# Nanobody variants against a GntR-type helix-turn-helix domain

The site on this target, an HTH gntR-type domain-containing protein from Bacillota, posed a mixed chemical problem. Its helices and loops placed hydrophobic side chains beside charged groups and exposed backbone, so a binder had to cover nonpolar surface without leaving buried polar groups unpaired. Everything said here about binding, structures and outcomes alike, came from computational prediction rather than measurement.

Target sequence: MFLIDVQSKTPIFEQLKKQILEFISIQVLSPNDKLPSVRSLASQLGVNPNTVAKAYQELETQGYIYTVKGKGCFISDNDTDAQIRLEKMKEFKDKVKEMKKYHIGKDGLYQTINEVYEEEYHD

Starting nanobody: QLQLVESGGGLVQAGGSLRLSCTASGSAFLMGWFRQGPGKEREFVAYIRVDRGVTYYADSVKGRFTISRDNAKNTLYLQMNSLKSEDTAVYYCAAWPSIEDVEPVWGKGTRVTVSS

Structure prediction before any mutation:
């Protein structure tokens, strides 16, 4: 599944990380799928285990995979893009609730939305 | 050991169609098609995740090629439409028995020649 070009200027851990992210985005890798162990993947690729460990650690820090002690690494069950959009919409909803507490009417909010979108399109 | 047998290659005129088949002796997690043109590296064509039916295509074949699978026959297909001379290659079936497998099992390949 993984193609590593040792002659590339791109670090091997970055190549591996990008390929895992691509498979997640196209749904070839699904939530809770178990990834190969660091040792197994490193052995099969002919690379230093620390290189694979770095790729997995970065993916875990970014929330794309999770580790279960004694069992390995797994694809997170969160849709990262959808989760980001959902979190941003939740933050916006909370802000709108705050605006209501200060008696800001919805027409004022609509005007603000229009102004922001006009700025982006009048560049 | 998982074995793959491709068929359906041949000579076809540009704009024509072909359907490749790949019969597998066992189950896989992921299957796909790769191709190798004259003097070129082997390149990705399409993937299918066997249990979910999710497909993915190389940009160069999107909209022209369709990967599919018949569960009852344990057979992978590649429907190739609107063929171009650039599609001339040996086409290889690939299968990963498990997500833990880095290297696929390869078929022997089937030759497709697209004449102008």
């Amino acid at each position: 599944m993984f193609l590593i070009d040792v002659q590339s200027k791109t670090p091997i851990f970055e190549q591996l990380k990008k390929q895992i992210l691509e498979f997640i985005s196209i749904q070839v890798l699904s939530p809770n799928d178990k990834l190969p162990s660091v040792r197994s993947l490193a052995s099969q690729l002919g690379v230093n285990p620390n290189t694979v460990a770095k790729a997995y650690q970065e993916l875990e820090t970014q929330g794309y995979i999770y580790t279960v002690k004694g069992k390995g690494c797994f694809i997170s069950d969160n849709d990262t893009d959808a989760q980001i959009r959902l979190e941003k919409m939740k933050e916006f909803k909370d802000k709108v609730k705050e605006m209501k507490k200060y008696h800001i009417g919805k027409d004022g909010l609509y005007q603000t939305i229009n102004e922001v979108y006009e700025e982006e399109y009048h560049d | 050991q998982l074995q793959l047998v491709e068929s359906g290659g041949g000579l076809v005129q540009a704009g024509g169609s072909l359907r490749l088949s790949c019969t597998a002796s066992g189950s896989a997690f992921l299957m796909g098609w790769f191709r190798q043109g004259p003097g070129k590296e082997r390149e990705f064509v399409a993937y299918i995740r066997v249990d979910r039916g999710v497909t993915y295509y190389a940009d160069s074949v999107k909209g022209r090629f369709t990967i599919s699978r018949d569960n009852a026959k344990n057979t992978l297909y590649l429907q190739m439409n609107s063929l171009k001379s650039e599609d001339t290659a040996v086409y290889y079936c690939a299968a990963w028995p498990s997500i833990e497998d880095v290297e696929p099992v390869w078929g022997k390949g089937t030759r497709v020649t697209v004449s102008s």

Residues are numbered sequentially along each chain, not by an antibody scheme. All edits were made in the binder, whose three variable loops are called CDR1, CDR2 and CDR3. Each trial was built from, and compared with, the best design so far, termed the baseline.

Trial 1. Val54 to Thr in CDR2, with Glu100 to Leu in CDR3, gave a predicted loss. In the baseline, Val54 lay against target Gln27, while Glu100 met target Pro36 and made a backbone hydrogen bond to target Gln44. The variant could not be placed reliably on the target, so its contacts offered no explanation, and neither edit was kept.

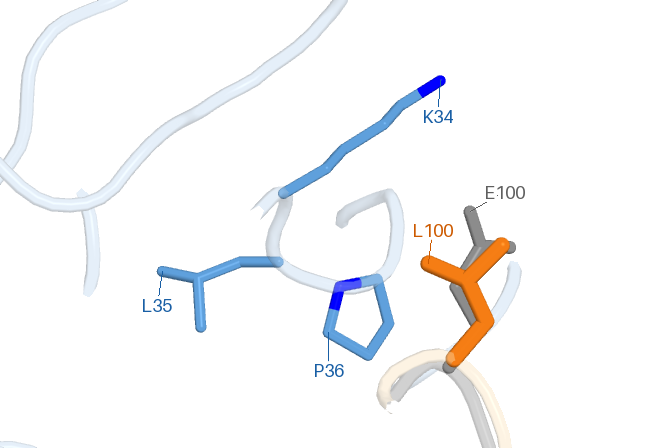
Glu100 to Leu near target Lys34, Leu35 and Pro36, with the old side chain in gray, the new one in orange and target residues in blue. In every panel, a dashed line is a polar contact in that particular model; the text follows the consensus of the predictions, so the two can differ.

Trial 2. Tyr56 to Leu in CDR2 and Ile99 to Met in CDR3 left predicted binding about the same. Leu56 gave up the tyrosine's hydrogen bond to target Glu22 but kept Ile26 and added Phe23. Met99 still touched target Leu29 and exchanged Asp33 for Met1 and Lys34, while binder Glu100 and Val102 each lost a backbone hydrogen bond. New packing may have offset the lost polar contacts. The baseline stood.

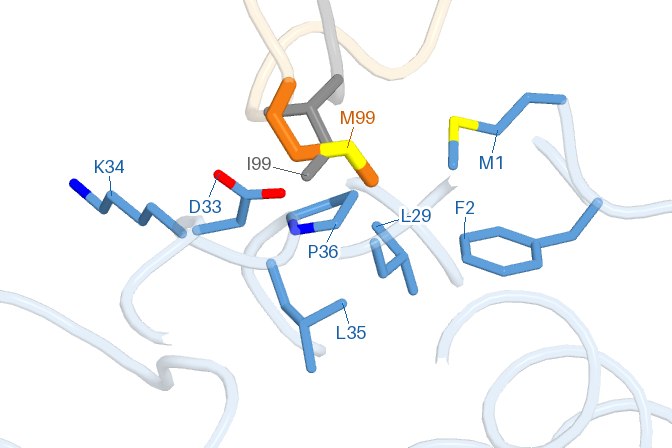
Ile99 to Met among target Met1, Leu29, Asp33 and Lys34.

Trial 3. Phe29 to Val in CDR1 and Arg49 to Tyr in CDR2 were predicted to destabilize the complex greatly and were dropped. Phe29 had rested on target Met1. Arg49 had formed a salt bridge with target Asp33 and hydrogen bonds to Ser30 and the Val28 backbone, a network that neutral tyrosine could hardly reproduce. No dependable structure emerged to test that inference.

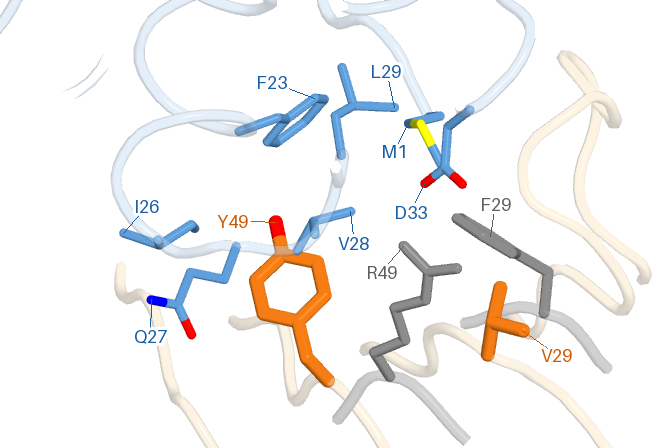
Arg49 to Tyr and Phe29 to Val, with target Met1, Val28 and Asp33.

Trial 4. With Tyr47 to Trp at the start of CDR2 and Arg49 to Lys, the nanobody was expected to be a much weaker binder. Its placement was uncertain, and the baseline was retained. Tryptophan may have been too bulky where Tyr47 met target Phe23. Lysine preserved the charge of Arg49 but lacked the flat guanidinium group that can engage several partners at once.

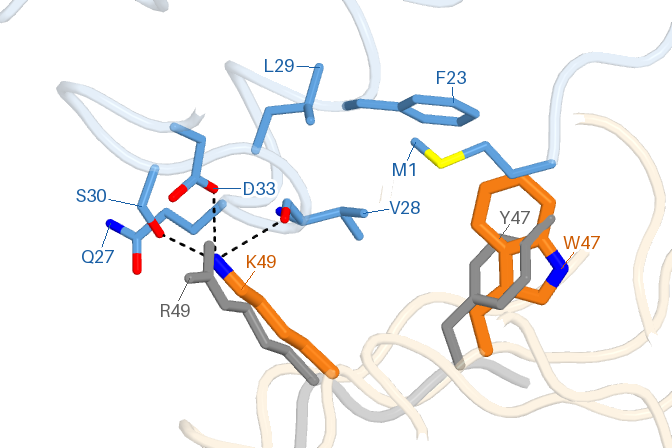
Arg49 to Lys and Tyr47 to Trp, with target Phe23, Val28, Ser30 and Asp33.

Trial 5. Arg49 to Leu, together with Asp101 to Ser in CDR3, produced a large predicted loss and was not kept. No clear binding mode was found. Asp101 had only grazed target Met1 and Gln44, so the likelier cause was leucine's inability to replace the arginine's polar bonds to target Val28, Ser30 and Asp33.

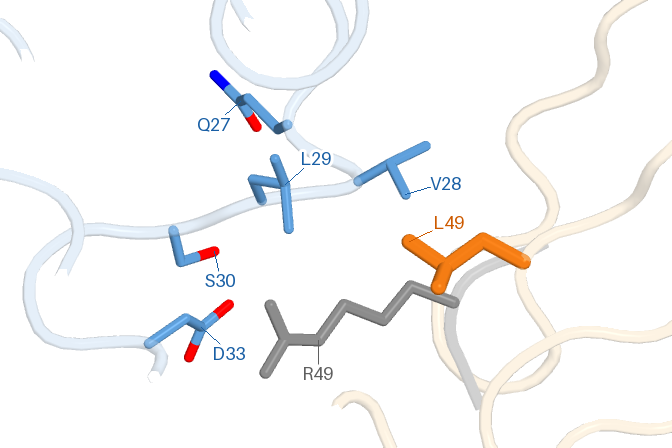
Arg49 to Leu beside target Val28, Ser30 and Asp33.

Trial 6. Trp96 to Phe and Ile99 to Asp, both in CDR3, were predicted to destabilize the complex severely. A smaller ring may have covered target Met1 less well than Trp96 had. Aspartate would also bring a negative charge to where Ile99 had touched target Leu29 and the acidic Asp33. Without a trustworthy model, both explanations remained tentative. The edits were discarded.

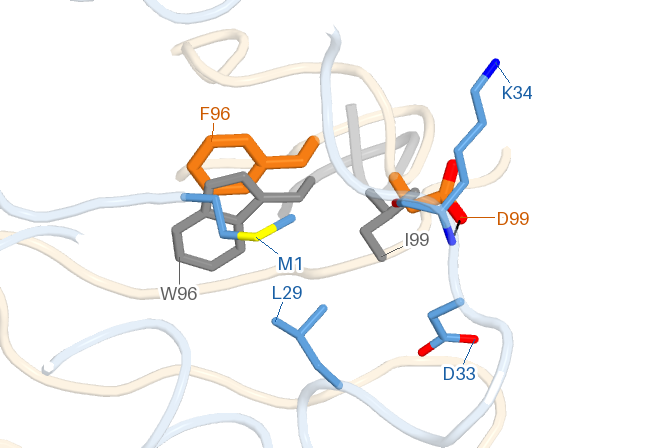
Ile99 to Asp and Trp96 to Phe, with target Met1, Leu29, Asp33 and Lys34.

Trial 7. Tyr56 to Asn and Glu100 to Ile led to a large predicted loss, leaving the baseline in place. Asparagine was probably too short to match the tyrosine's contacts with target Glu22 and Ile26. Isoleucine put a branched, nonpolar group where glutamate had met target Pro36. The new contacts could not be established.

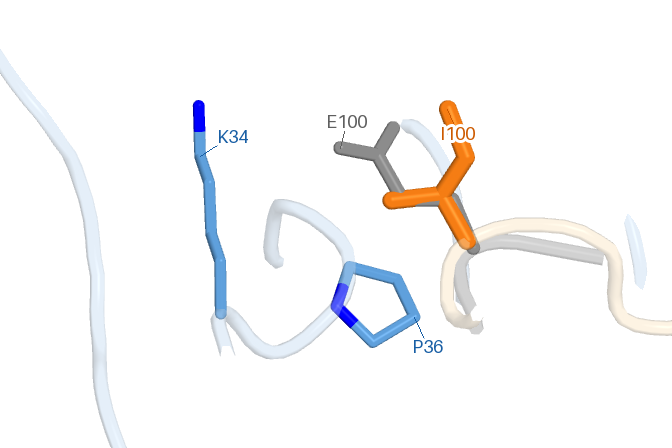
Glu100 to Ile near target Lys34 and Pro36.

Trial 8. Arg49 to Tyr with Ile99 to Val was expected to make a far weaker binder and was set aside. The prediction did not settle on an interface. Tyrosine removed the charge that had paired with target Asp33, and valine shortened a side chain lying against Leu29 and Asp33, so both edits may have loosened the same target loop.

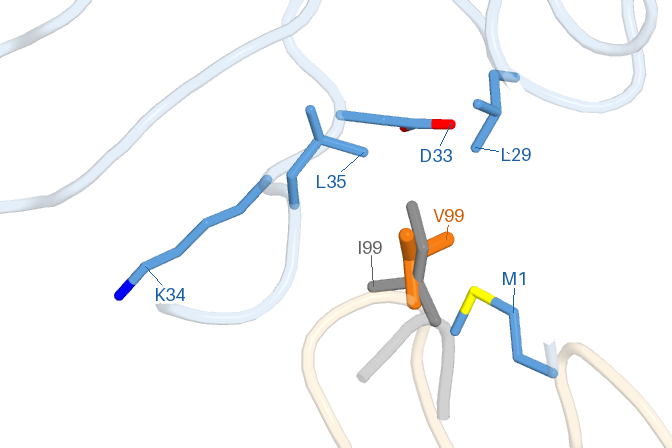
Ile99 to Val with target Leu29, Asp33 and Lys34.

Trial 9. Arg49 to Lys, combined with Val102 to Met in CDR3, gave a predicted loss. Lys49 kept the hydrogen bonds to target Ser30 and the Val28 backbone, but not the salt bridge to Asp33. Met102 preserved the valine's backbone hydrogen bonds and traded target Leu45 for packing against Met1, Phe2 and Leu41, while binder Glu100 lost its hold on target Pro36 and Gln44. The added packing apparently did not repay these losses, and the baseline stood.

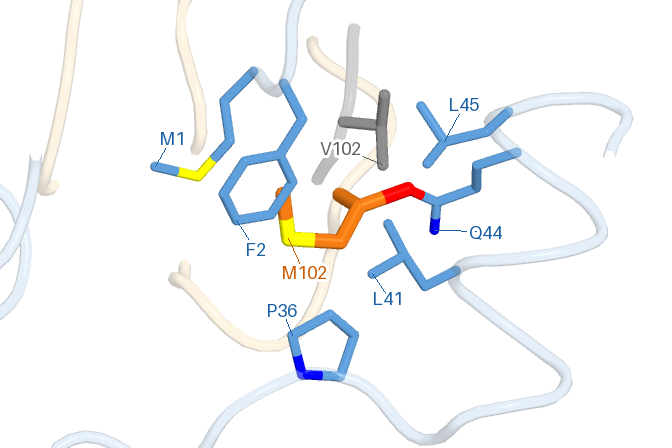
Val102 to Met among target Met1, Phe2, Leu41, Gln44 and Leu45.

Trial 10. Tyr47 to Gln and Ile99 to Thr made no appreciable difference to predicted binding. Gln47 only brushed target Phe23, where the ring had rested. Thr99 lost target Leu29 but stayed against Asp33 and gained a hydrogen bond to the Lys34 backbone. That bond, with new contact between binder Tyr56 and target Phe23, may have balanced the losses, which included CDR3 backbone bonds to target Gln44. Neither edit was adopted.

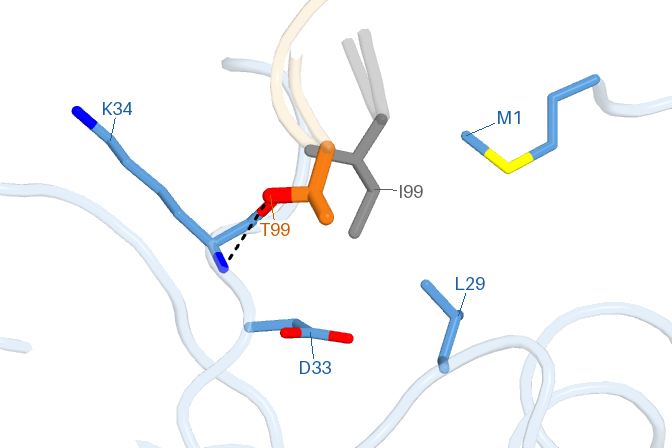
Ile99 to Thr with target Met1, Leu29, Asp33 and Lys34.

Trial 11. Arg49 to Tyr and Glu100 to Asp were predicted to destabilize the complex strongly and were rejected. The bound arrangement was unresolved. Aspartate retained the charge at binder position 100 on a shorter side chain, whereas tyrosine again removed the positive partner of target Asp33, plausibly the more disruptive change.

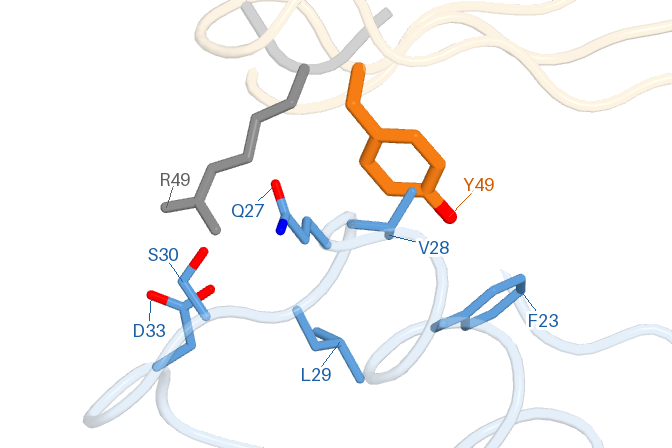
Arg49 to Tyr beside target Val28, Ser30 and Asp33.

Trial 12. After Phe29 to Asn and Glu100 to Leu, the design was expected to be a weaker binder. The first edit replaced a ring on target Met1 with a small amide, and the second removed a charge near target Pro36. The model was too uncertain to show which mattered, and the baseline did not change.

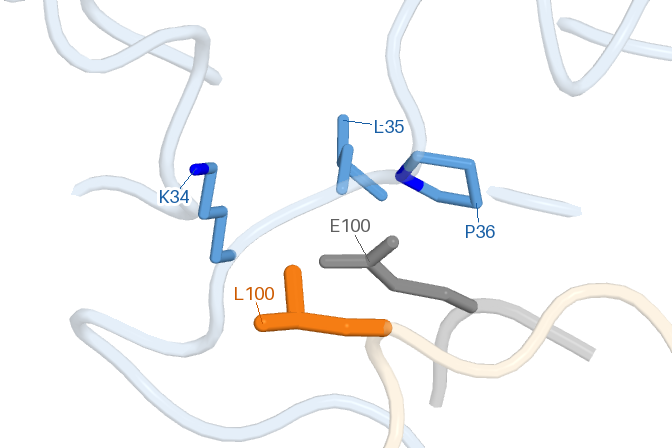
Glu100 to Leu with target Lys34, Leu35 and Pro36.

Trial 13. Ser98 to Ala and Asp101 to Thr, both in CDR3, gave a predicted gain and entered the baseline. Neither new residue touched the target consistently, and of the old pair only Asp101 had even skimmed it. Elsewhere, binder Tyr47, Tyr56 and Val102 gained contacts with target Met1, Phe23 and Ser40, respectively. Binder Glu100 lost its contacts with target Pro36 and Gln44, and Val102 its backbone bond to Met1. The benefit was probably indirect, perhaps through loop shape or the removal of a charge.

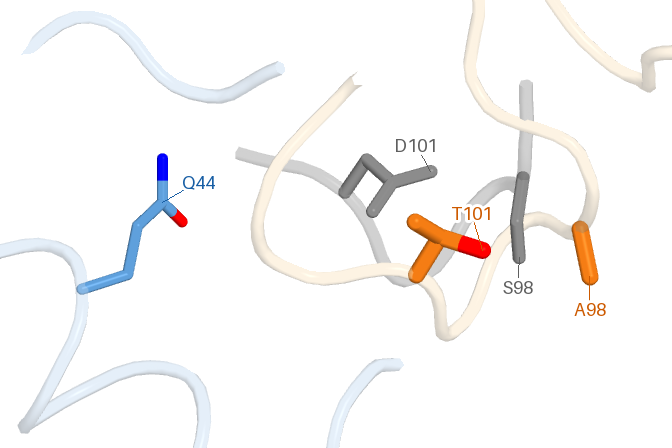
Asp101 to Thr and Ser98 to Ala, with target Gln44.

Trial 14. Tyr47 to Ile and Ile99 to Lys caused a large predicted loss and were not carried forward. In this baseline, Tyr47 lay against target Met1 and Phe23 and hydrogen-bonded to the Met1 backbone, a bond that an isoleucine side chain cannot make. Lysine may have fitted poorly near target Leu29 and the positive Lys34, despite the neighboring Asp33. The variant had no well-defined position on the target.

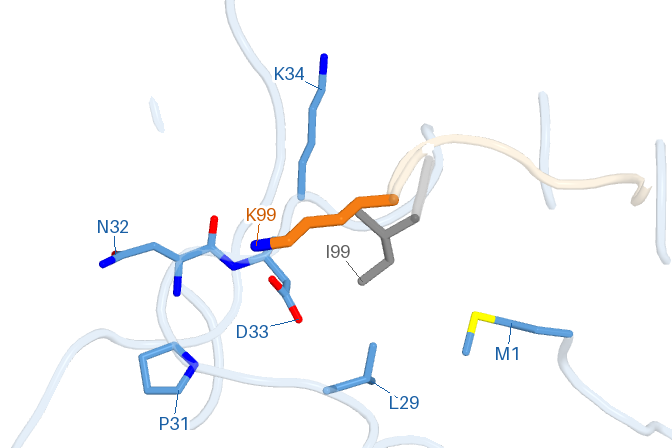
Ile99 to Lys, with the variant laid onto the baseline's pose, near target Leu29, Asp33 and Lys34.

Trial 15. Leu30 to Ile in CDR1 and Ile99 to Pro were predicted to stabilize the complex greatly, and both were kept. Ile30 touched target Met1 as leucine had. Pro99 gave up target Leu29 and Lys34 and retained only Asp33, but the adjacent binder Glu100 gained a backbone-to-backbone hydrogen bond with target Lys34. Binder Phe29 also reached target Asp33. Proline restricts backbone rotation and may have held CDR3 in a shape suited to that pairing, although it was not tested alone.

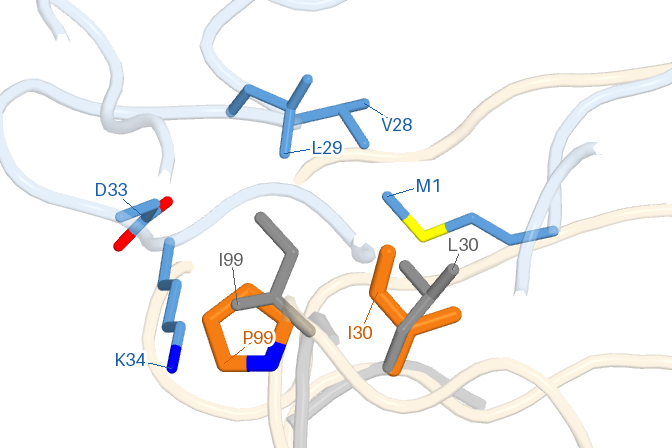
Ile99 to Pro and Leu30 to Ile, with target Met1, Leu29, Asp33 and Lys34.

Trial 16. Thr55 to Trp in CDR2 and Val102 to Gln yielded what was expected to be a much weaker binder. Trp55, like threonine, made only marginal contact with target Ile26. Gln102 formed a hydrogen bond to target Ser40 but lost the valine's packing against Pro36, Ser40 and Gln44 and its backbone bond to Gln44. This suggested that a polar bond was a poor substitute for a close nonpolar fit. Both edits were dropped.

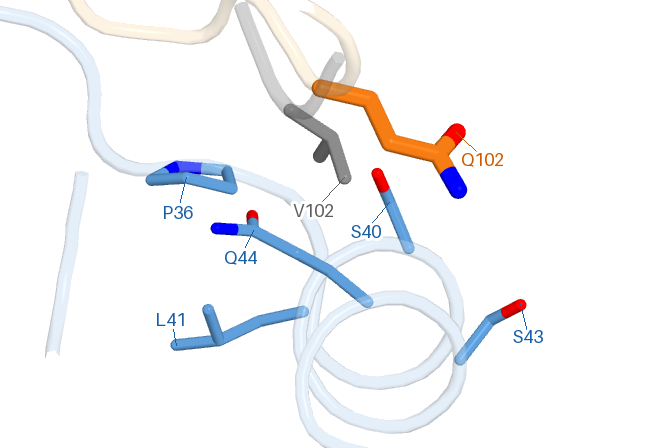
Val102 to Gln among target Pro36, Ser40, Leu41 and Gln44.

Trial 17. Tyr47 to Phe and Arg49 to Lys resulted in a large predicted loss, so the baseline was retained. Phenylalanine lacked the hydroxyl available to bond with the target Met1 backbone, and lysine had failed to keep the salt bridge to target Asp33 in trial 9. These conservative edits may thus have weakened two polar anchors together, though no credible complex was available to confirm it.

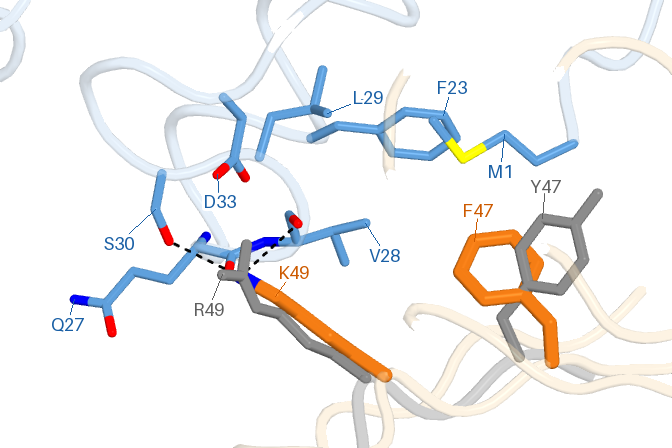
Arg49 to Lys and Tyr47 to Phe, with target Met1, Phe23, Ser30 and Asp33.

Trial 18. Ile30 to Leu, with Arg52 to Asn in CDR2, was expected to give a stronger binder and became the baseline. The restored Leu30 still lay against target Met1, while binder Phe29 lost its contact with target Asp33. Arg52 had hydrogen-bonded to target Ser30, and Asn52 bonded to the Gln27 backbone instead. A short, neutral amide may have suited the space near binder Arg49 better than another positive charge, but the two edits were not separated.

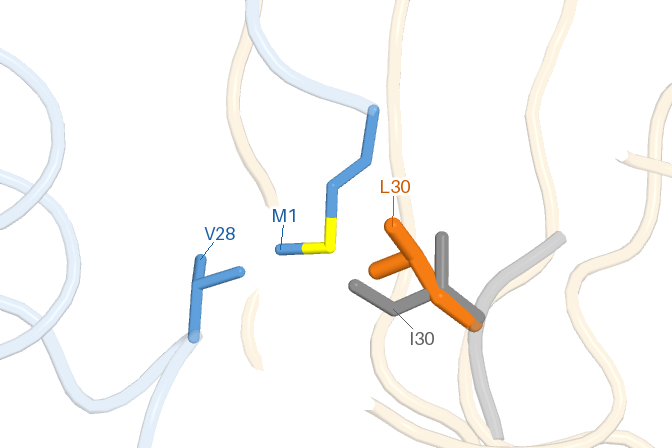
Ile30 to Leu beside target Met1 and Val28.

Trial 19. Pro99 to Val and Glu103 to Ser, both in CDR3, were predicted to destabilize the complex sharply and were not kept. Val99 retained target Asp33 and added Lys34, and binder position 103 stayed at the fringe of target Gln44, so the contacts did not explain the result. Loss of proline's backbone restraint would agree with trial 15, although removing the glutamate could also have contributed.

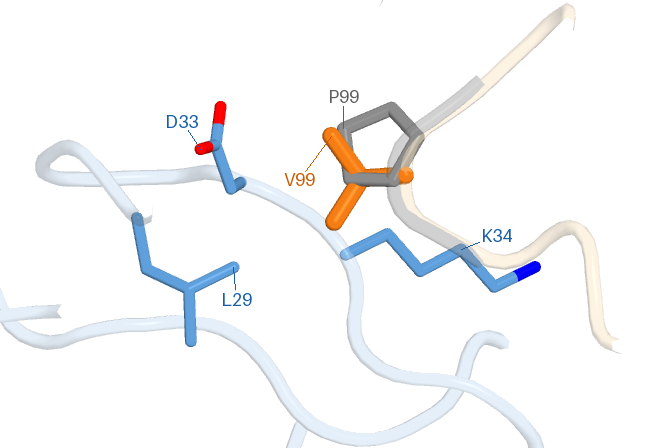
Pro99 to Val with target Leu29, Asp33 and Lys34.

The best design overall was that of trial 18, which was expected to be a much stronger binder than the starting nanobody. It differed from the start by Arg52 to Asn, Ser98 to Ala, Ile99 to Pro and Asp101 to Thr, and its interface was predicted with confidence.

Final sequence: QLQLVESGGGLVQAGGSLRLSCTASGSAFLMGWFRQGPGKEREFVAYIRVDNGVTYYADSVKGRFTISRDNAKNTLYLQMNSLKSEDTAVYYCAAWPAPETVEPVWGKGTRVTVSS

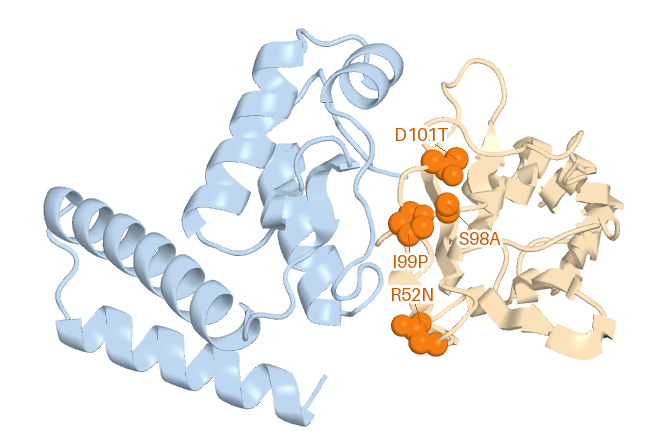
The whole final complex, with the target in pale blue, the binder in pale orange and the side chains that differ from the start as orange spheres.

Against the target's polar loop, the predictions favored arginine at binder position 49, where it joined target Val28, Ser30 and Asp33. Every variant with Tyr, Leu or Lys there was a predicted loss, though each carried a second edit. Around target Met1, Leu3, Phe23 and Ile26, the favored surface was nonpolar and largely aromatic, built from binder Phe29, Leu30, Tyr47, Tyr56 and Trp96 and the framework residues Phe34 and Phe44. The tyrosines added hydrogen bonds to the target's Met1 backbone and Glu22, although each could be replaced without net change in one paired trial. Binder Asn52 and Val54 engaged target Gln27.

In CDR3, the predictions favored proline at position 99, a Glu100 backbone paired with target Lys34, and a compact hydrophobic Val102 against target Pro36 and the helix bearing Ser40, Leu41 and Gln44. Ala98 and Thr101 were favored as a pair without steady target contact, suggesting that loop shape mattered alongside direct packing. With the caution that all edits came in pairs, the predictions argued against replacing Arg49 or Glu100, shrinking the rings at positions 29 and 96, placing a charge or valine at 99, and putting a long polar side chain at 102.